# Fitting a minibinder to a terminase small subunit

Our chemical problem is a helical surface where oily and aromatic side chains lie among charged ones. A binder has to cover the greasy parts without stranding a charge away from water or a partner. The target is the terminase small subunit of Turicibacter sanguinis, or possibly one domain of it. All structures and outcomes here are computed, not measured.

The target: MREEWLLMEKIAELMFKGEEIPRDKRADFYLIQECLKILELVEECGGFRLNDRQTIFCLLYPYMNFNALKSYIVAYQTTYKNANRNAYKVLQSLKVKVVMQEITKFVFHCRVNGWEKTKEIYDLG

The starting binder: MLSEEEKEEIRMAYFLIFILLQYKAKRLKEKGGDEEKLERIEKLMEKVISKFPPEEREEARKLFDSFYNQ

Backbone model:
């Protein structure tokens, strides 16, 4: 338990200093970091805000390998039964849909063209 | 009922979000001038910490505060 929290603190320090984080964590942290930047950009351009649960859902979606059911269960802390009924409704929200579309485009572009070229196009620093 | 593997995956997802928000909050504090965005990140961090087991929340808060104030 304490070891996990110490590891997380170390990773945050490395990211803040711009230093290389451990290889086994690197892709996951870079992915979710860029997803948050994209989410904020889409919100600013669209003049809207997602609520906290919608935000968590969108950040987790690519990490959960685009599994809406898992993402819903985590973000809404609910059962498989409730998620089967309701997860697709989250994706039907216009706000969530727009954010998810842009995140998906980013991830797909990264898979085809690599991180560096994708970051330049999206001006994500 | 979630499997043990699914529970661990969820736990790792919240760890990743915790680290992201910790980093973002510190960057916003040092950059300055974006109080609304900083407040949103801090509020979202409170929600994320609440998703960890109760016995871990005090440690999570202390680690965030320590990192944020460095």
């Amino acid at each position: 338990m304490r070891e996990e929290w110490l590891l997380m603190e170390k990773i945050a320090e490395l990211m803040f200093k711009g230093e290389e984080i451990p290889r086994d964590k690197r892709a996951d942290f870079y992915l979710i970091q860029e997803c948050l930047k994209i989410l904020e950009l889409v919100e600013e351009c669209g003049g809207f805000r997602l609520n906290d649960r919608q935000t968590i859902f969108c950040l987790l979606y690519p990490y959960m390998n685009f599994n809406a059911l898992k993402s819903y269960i985590v973000a809404y802390q609910t059962t498989y039964k409730n998620a089967n009924r309701n997860a697709y409704k989250v994706l039907q929200s216009l706000k969530v849909k727009v954010v998810m579309q842009e995140i998906t485009k980013f991830v797909f572009h990264c898979r085809v063209n690599g991180w560096e070229k994708t970051k330049e196009i999206y001006d994500l620093g | 009922m979630l499997s043990e593997e699914e529970k661990e995956e969820i736990r790792m997802a919240y760890f990743l979000i915790f680290i992201l928000l910790q980093y973002k909050a510190k960057r916003l504090k040092e950059k300055g001038g974006d109080e609304e965005k900083l407040e949103r990140i801090e509020k979202l961090m409170e929600k994320v910490i609440s998703k960890f087991p109760p016995e871990e929340r005090e440690e999570a808060r202390k680690l965030f505060d320590s990192f944020y104030n460095q």

This minibinder has three helices, and the first makes most of the contacts. At each step, a script mutates the best binder so far, which we call the working design.

## Glutamate 56 to tyrosine

We begin in the binder's third helix, where Glu56 rests against target Met1 and hydrogen-bonds to Trp5. As a result of the mutation to tyrosine, predicted affinity decreases. The ring touches target Met1, Arg2 and Trp5 and bonds to the Arg2 backbone, but the hydrogen bond to Trp5 is gone. Perhaps the extra packing cannot replace it.

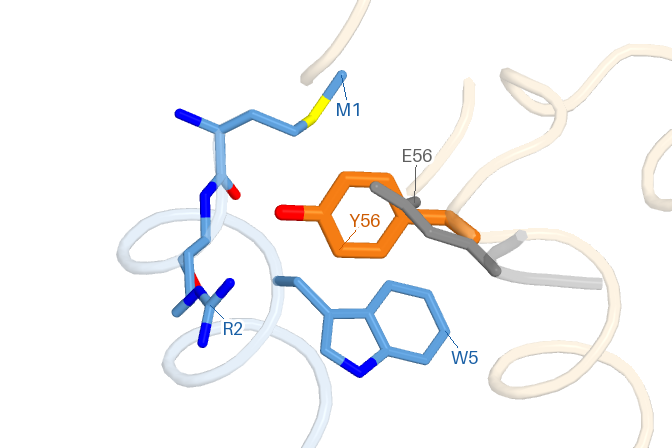
Glutamate 56 to tyrosine beside target Met1, Arg2 and Trp5, with the old side chain gray, the new one orange and target residues blue. Dashes in these pictures mark polar contacts in a single prediction; the text counts only contacts that most of the models share.

## Methionine 12 to arginine

Met12, in the first helix, only grazes target Met8, Lys25 and Tyr63. Following its mutation to arginine, the modelled complex is more stable, and this becomes our working design. Arg12 merely brushes target Tyr63, so direct contacts explain little. A charged side chain may simply suit a spot with so little to pack against.

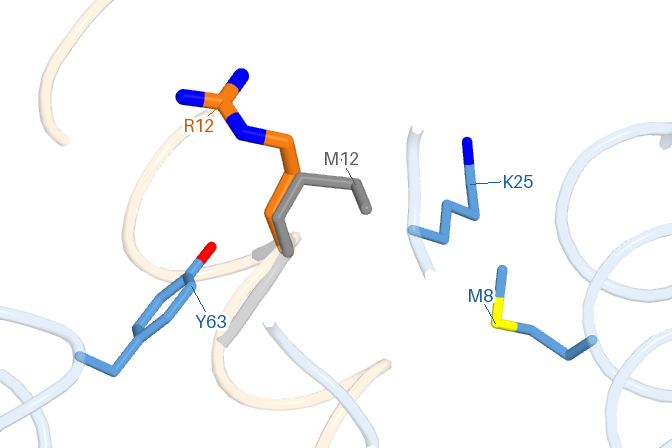
Methionine 12 to arginine, with target Met8, Lys25 and Tyr63.

## Arginine 40 to methionine

In the second helix, Arg40 forms a salt bridge with target Glu43, hydrogen-bonds to Thr55 and lies against the like-charged Arg49. We evaluate methionine here, and this binder is predicted to bind far more weakly than the working design. Met40 hardly reaches target Asp52. Losing the polar links probably outweighs any relief from repulsion.

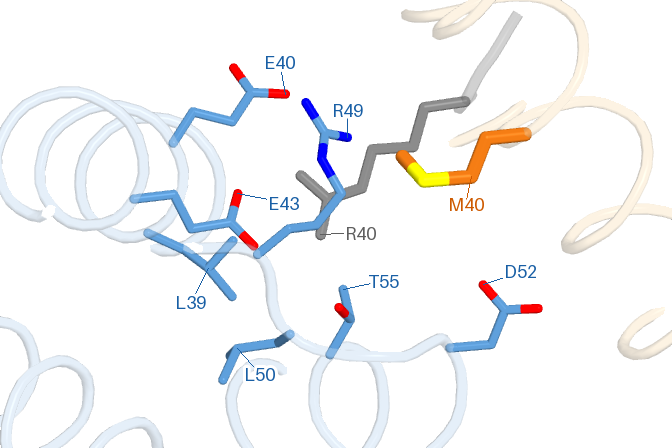
Arginine 40 to methionine, with target residues including Glu43, Arg49, Asp52 and Thr55.

## Tyrosine 14 to phenylalanine

The binder's Tyr14 lies against target Ile56, Val74 and Gln77 and hydrogen-bonds to the Val74 backbone. With phenylalanine in its place, the binder may well bind much less avidly, according to the prediction. Only the packing on Val74 survives. Since we have removed just a hydroxyl, its hydrogen bond likely holds the ring in position.

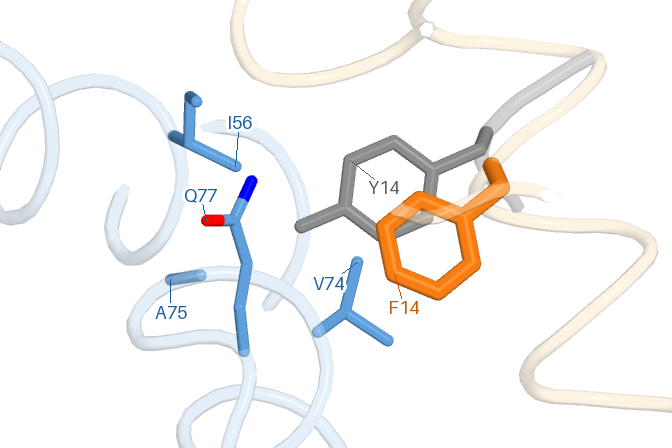
Tyrosine 14 to phenylalanine, with target Ile56, Val74, Ala75 and Gln77.

## Arginine 11 to asparagine

Arg11 of the first helix pairs with target Glu4, although target Arg2 is close by. If we make it asparagine, predicted binding is probably compromised. Asn11 finds no lasting contact, presumably because a short, neutral amide cannot stand in for a long, positive side chain.

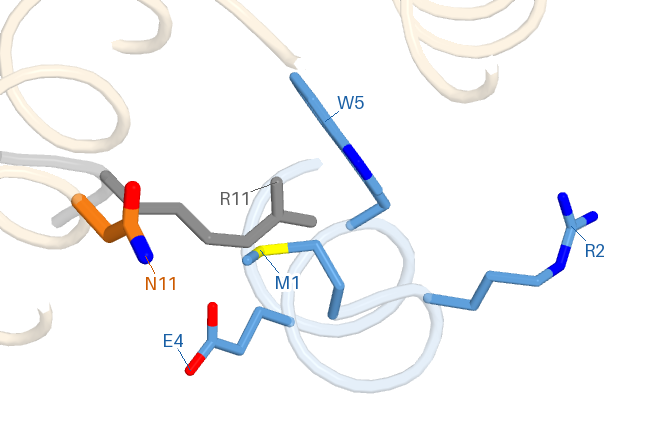
Arginine 11 to asparagine, with target Met1, Arg2, Glu4 and Trp5.

## Leucine 2 to glutamate and phenylalanine 18 to aspartate

Leu2, at the binder's tip, touches target Ile73 and Tyr80, while Phe18 leans on target Trp5. With both made acidic, we would expect far weaker binding than for the working design. No reliable pose emerges. Charges are plausibly unwelcome against these nonpolar surfaces, but we cannot divide the blame.

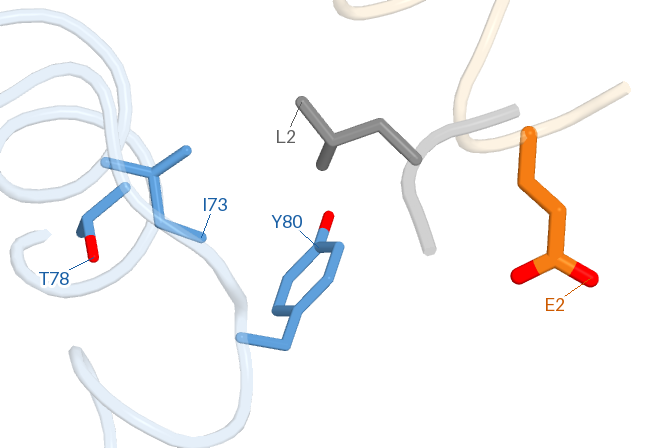
Leucine 2 to glutamate, with the variant overlaid on the earlier pose near target Ile73, Thr78 and Tyr80.

## Leucine 63 to lysine

In the third helix, Leu63 contacts target Met1, Trp5 and Glu9. As a result of the mutation to lysine, computed affinity falls. Lys63 still touches Trp5 and gains a salt bridge with Glu9, but leaves Met1. An exposed ion pair may be worth less than leucine's nonpolar cover.

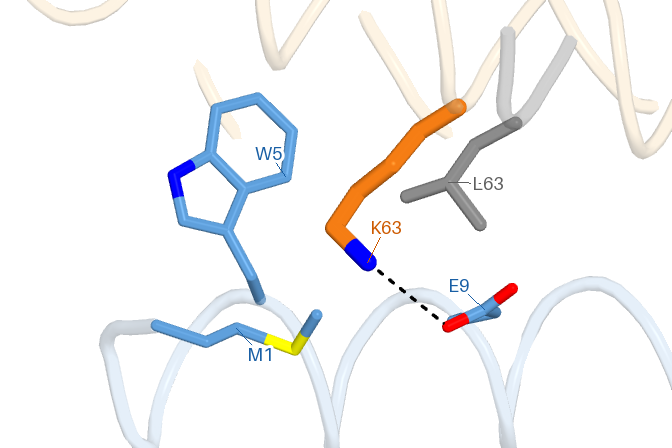
Leucine 63 to lysine, with target Met1, Trp5 and Glu9.

## Arginine 40 to glutamate and glutamate 56 to isoleucine

Here we reverse the charge of Arg40, the partner of target Glu43, and put isoleucine in place of Glu56, which now pairs with target Arg2 and bonds to Trp5. Following these mutations, the predicted complex is far less stable. Its pose is too uncertain to read. Both mutations remove polar partners, so either could be responsible.

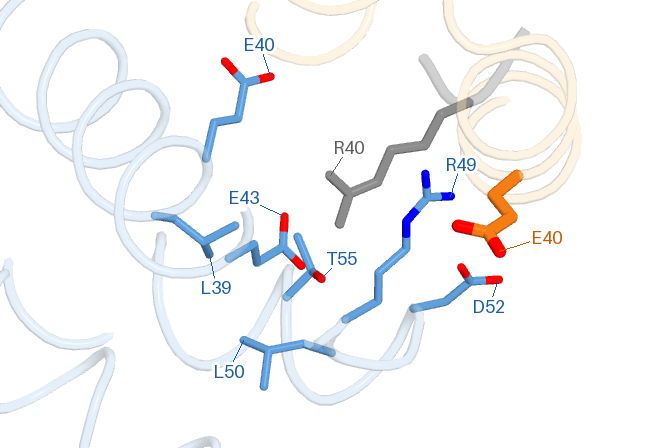
Arginine 40 to glutamate, with target residues including Glu40, Glu43, Arg49 and Thr55.

## Arginine 40 to glutamate and leucine 63 to lysine

Now we evaluate the same reversal at Arg40, beside target Glu43 and Thr55, together with lysine for Leu63, beside target Trp5. This binder is predicted to bind much more weakly and has no dependable pose. Lysine alone does less harm, which implicates Glu40, perhaps through repulsion from the target's acids.

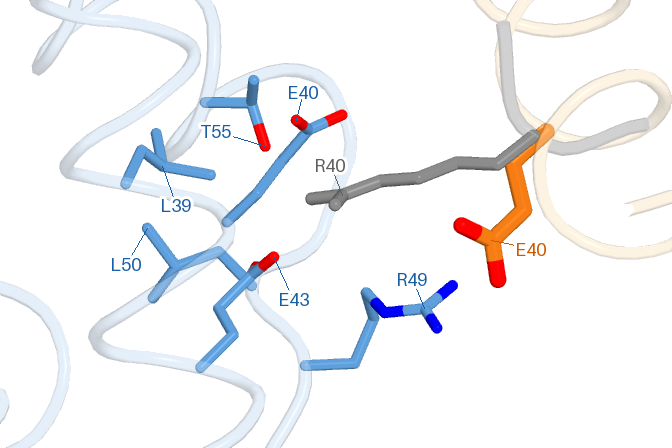
Arginine 40 to glutamate, with the variant overlaid on the earlier pose near target Glu40, Glu43, Arg49 and Thr55.

## Arginine 11 to tyrosine

We return to Arg11 and its salt bridge with target Glu4. With tyrosine here, the model suggests that the binder may well bind far less avidly. The ring only skims target Glu4 and Trp5. Like asparagine, it gives up the positive charge, and its bulk may add to the cost.

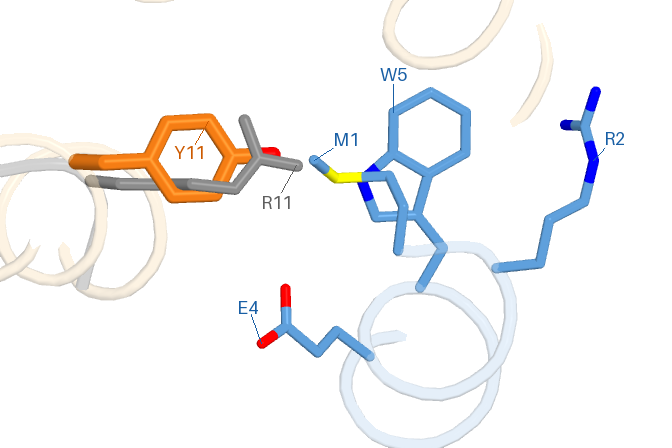
Arginine 11 to tyrosine, with target Met1, Arg2, Glu4 and Trp5.

## Phenylalanine 15 to tryptophan

The binder's Phe15 nestles against Glu4, Trp5 and Met8 on the target's first helix. If we enlarge it to tryptophan, predicted binding is probably badly compromised. Trp15 keeps only Met8, and the binder's Arg11 loses its salt bridge with target Glu4. The larger ring seems not to fit.

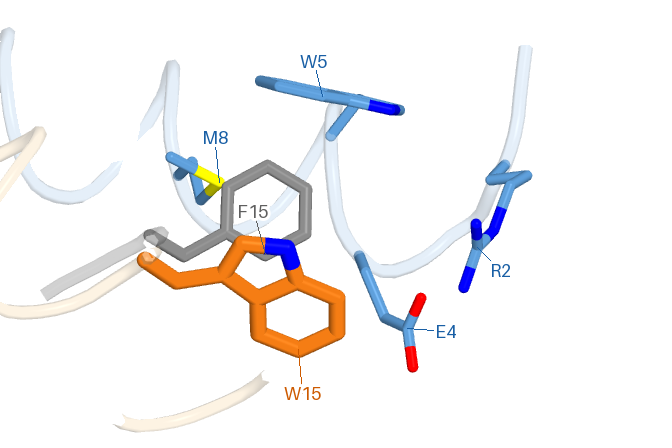
Phenylalanine 15 to tryptophan, with target Arg2, Glu4, Trp5 and Met8.

## Isoleucine 17 to alanine and lysine 26 to arginine

Both positions are in the binder's first helix, Ile17 against target Leu60 and Lys26 against target Phe16. With alanine and arginine respectively, we would expect much tighter binding, and we carry both forward into the working design.

Ala17 lightly touches target Ile56 and Val74. Arg26 stays on Phe16 and adds a salt bridge to target Glu13, while the binder's Ala13 gains contact with target Met64. Less bulk may let the helix settle, and arginine may secure it farther along, but neither mutation is tested alone. The binder's Glu6 lets go of target Tyr80, as it does in several weaker variants, so that contact is a poor guide.

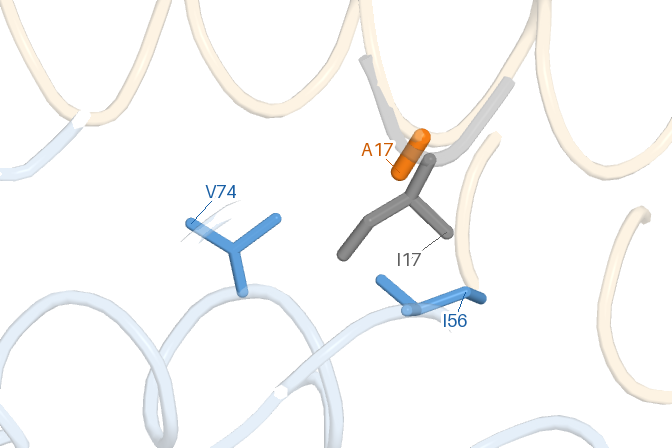
Isoleucine 17 to alanine near target Ile56 and Val74, with the old binder overlaid on the new pose.

## Glutamine 22 to arginine

In this working design, Gln22 sits against target Ala12. As a result of the mutation to arginine, predicted affinity drops. Arg22 just grazes target Phe16, and the binder's Phe18 loses touch with target Trp5. A longer, charged side chain may disturb the neighbouring packing without finding a partner.

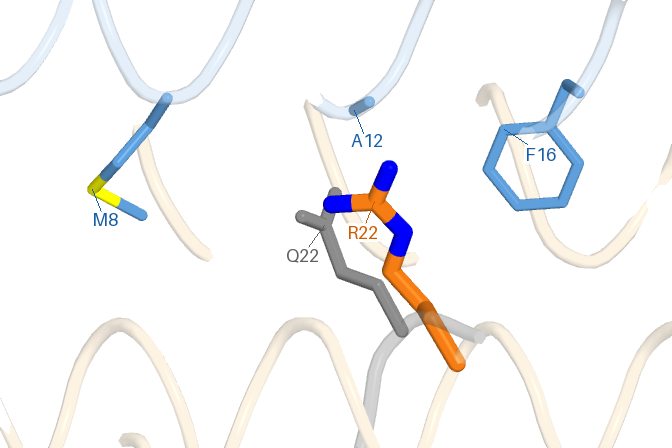
Glutamine 22 to arginine, with target Met8, Ala12 and Phe16.

## Arginine 12 to lysine and leucine 63 to lysine

The binder's Arg12 brushes target Tyr63, and its Leu63 rests on target Trp5. Following the mutation of both to lysine, the computed complex is much less stable. Lys12 makes the same faint contact, while Lys63 leaves Trp5 and lies near target Lys25, a like charge. That fits the earlier cost of lysine at 63, though Lys12 may contribute.

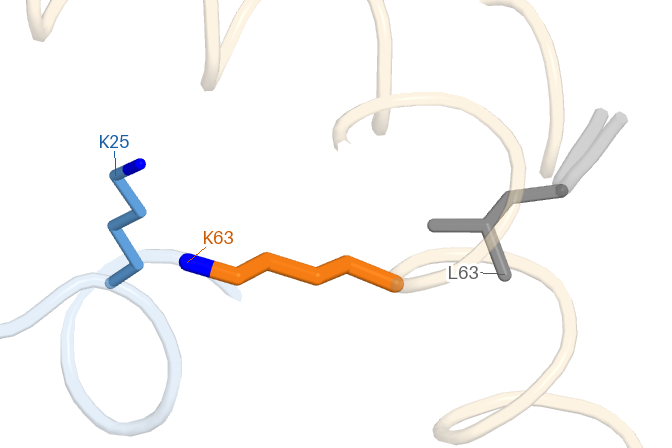
Leucine 63 to lysine near target Lys25, with the old binder overlaid on the new pose.

## Leucine 2 to threonine

Next we evaluate threonine in place of Leu2, which now touches only target Tyr80. This binder is predicted to bind about as strongly as the working design, which we keep. Thr2 has no persistent contact, suggesting that the packing at this tip adds little.

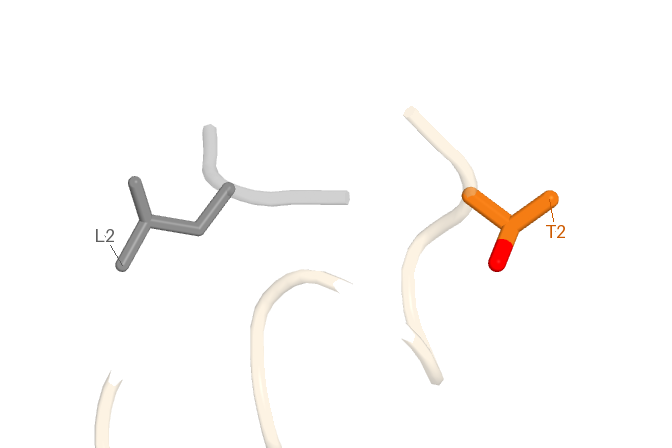
Leucine 2 to threonine, with the old binder overlaid on the new pose and no target residue near enough to draw.

## Phenylalanine 18 to tyrosine

The binder's Phe18 lies on target Trp5. With tyrosine instead, the modelled binder may well bind far less avidly. The pose shifts, Tyr18 has no stable contact, and the binder's Phe15 leaves target Trp5 and Met8. This position probably tolerates polar groups poorly, which would also fit the earlier pair containing aspartate.

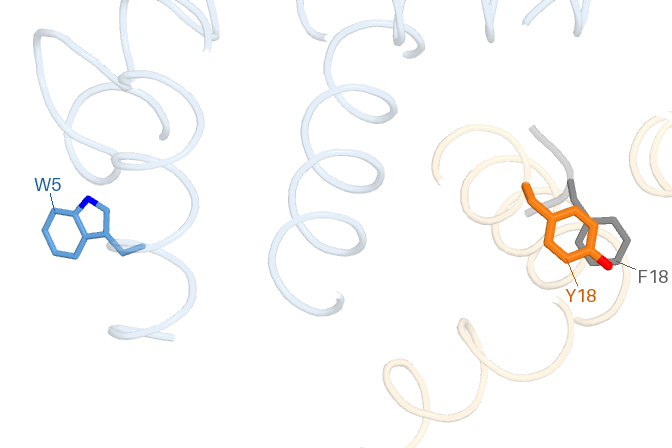
Phenylalanine 18 to tyrosine, with target Trp5.

## Glutamate 9 to arginine and phenylalanine 15 to valine

The binder's Glu9 pairs with target Lys70, and Phe15 covers target Glu4, Trp5 and Met8. If we make them arginine and valine respectively, predicted binding is probably severely compromised. No trustworthy pose remains. Arginine could repel Lys70 and valine could leave a gap, but we cannot separate the effects.

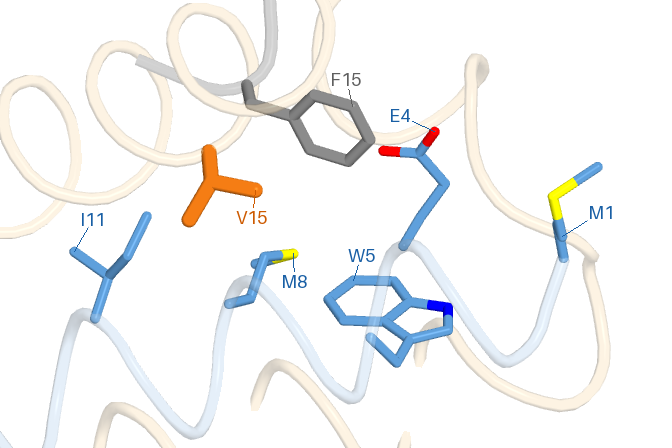
Phenylalanine 15 to valine, with target Met1, Glu4, Trp5, Met8 and Ile11.

## What this target asks of a binder

The best design carries methionine 12 to arginine, isoleucine 17 to alanine and lysine 26 to arginine. It is predicted to bind far better than the start, with a confidently modelled interface.

Its sequence: MLSEEEKEEIRRAYFLAFILLQYKARRLKEKGGDEEKLERIEKLMEKVISKFPPEEREEARKLFDSFYNQ

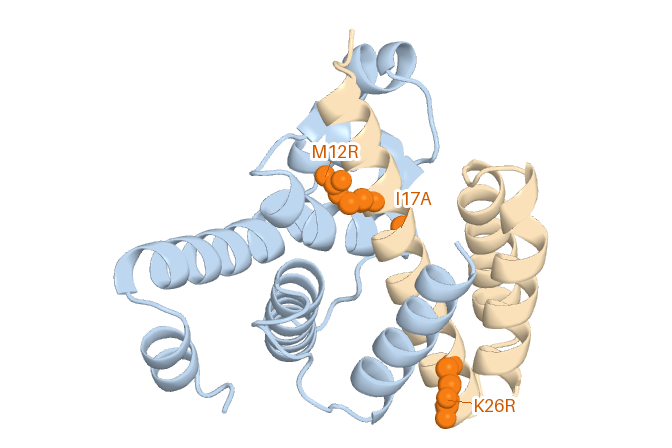
The final complex, with the target pale blue, the binder pale orange and the side chains that differ from the start as orange spheres.

The predictions favor nonpolar cover around target Trp5, with phenylalanine at binder positions 15 and 18 and leucine at 63. They favor tyrosine at 14, bonding to the target backbone, now at Ile73. The binder's Leu16, Ile19, Leu20 and Tyr23 supply further packing, though none is tested by mutation.

They also favor arginine at 12, and a small residue at 17 together with arginine at 26, facing target Glu13. Glutamate at 56 and glutamine at 22 outperform the larger replacements tried, and Glu9 stays paired with target Lys70. Arginines 11 and 40 matter in the earlier designs, although neither keeps a steady contact in the final one. Position 2 accepts threonine.

What the predictions discourage is extra bulk at 15, polar groups at 18, lysine at 63 and loss of the hydroxyl at 14. On this surface, an added contact is a poor bargain when it displaces one that already fits.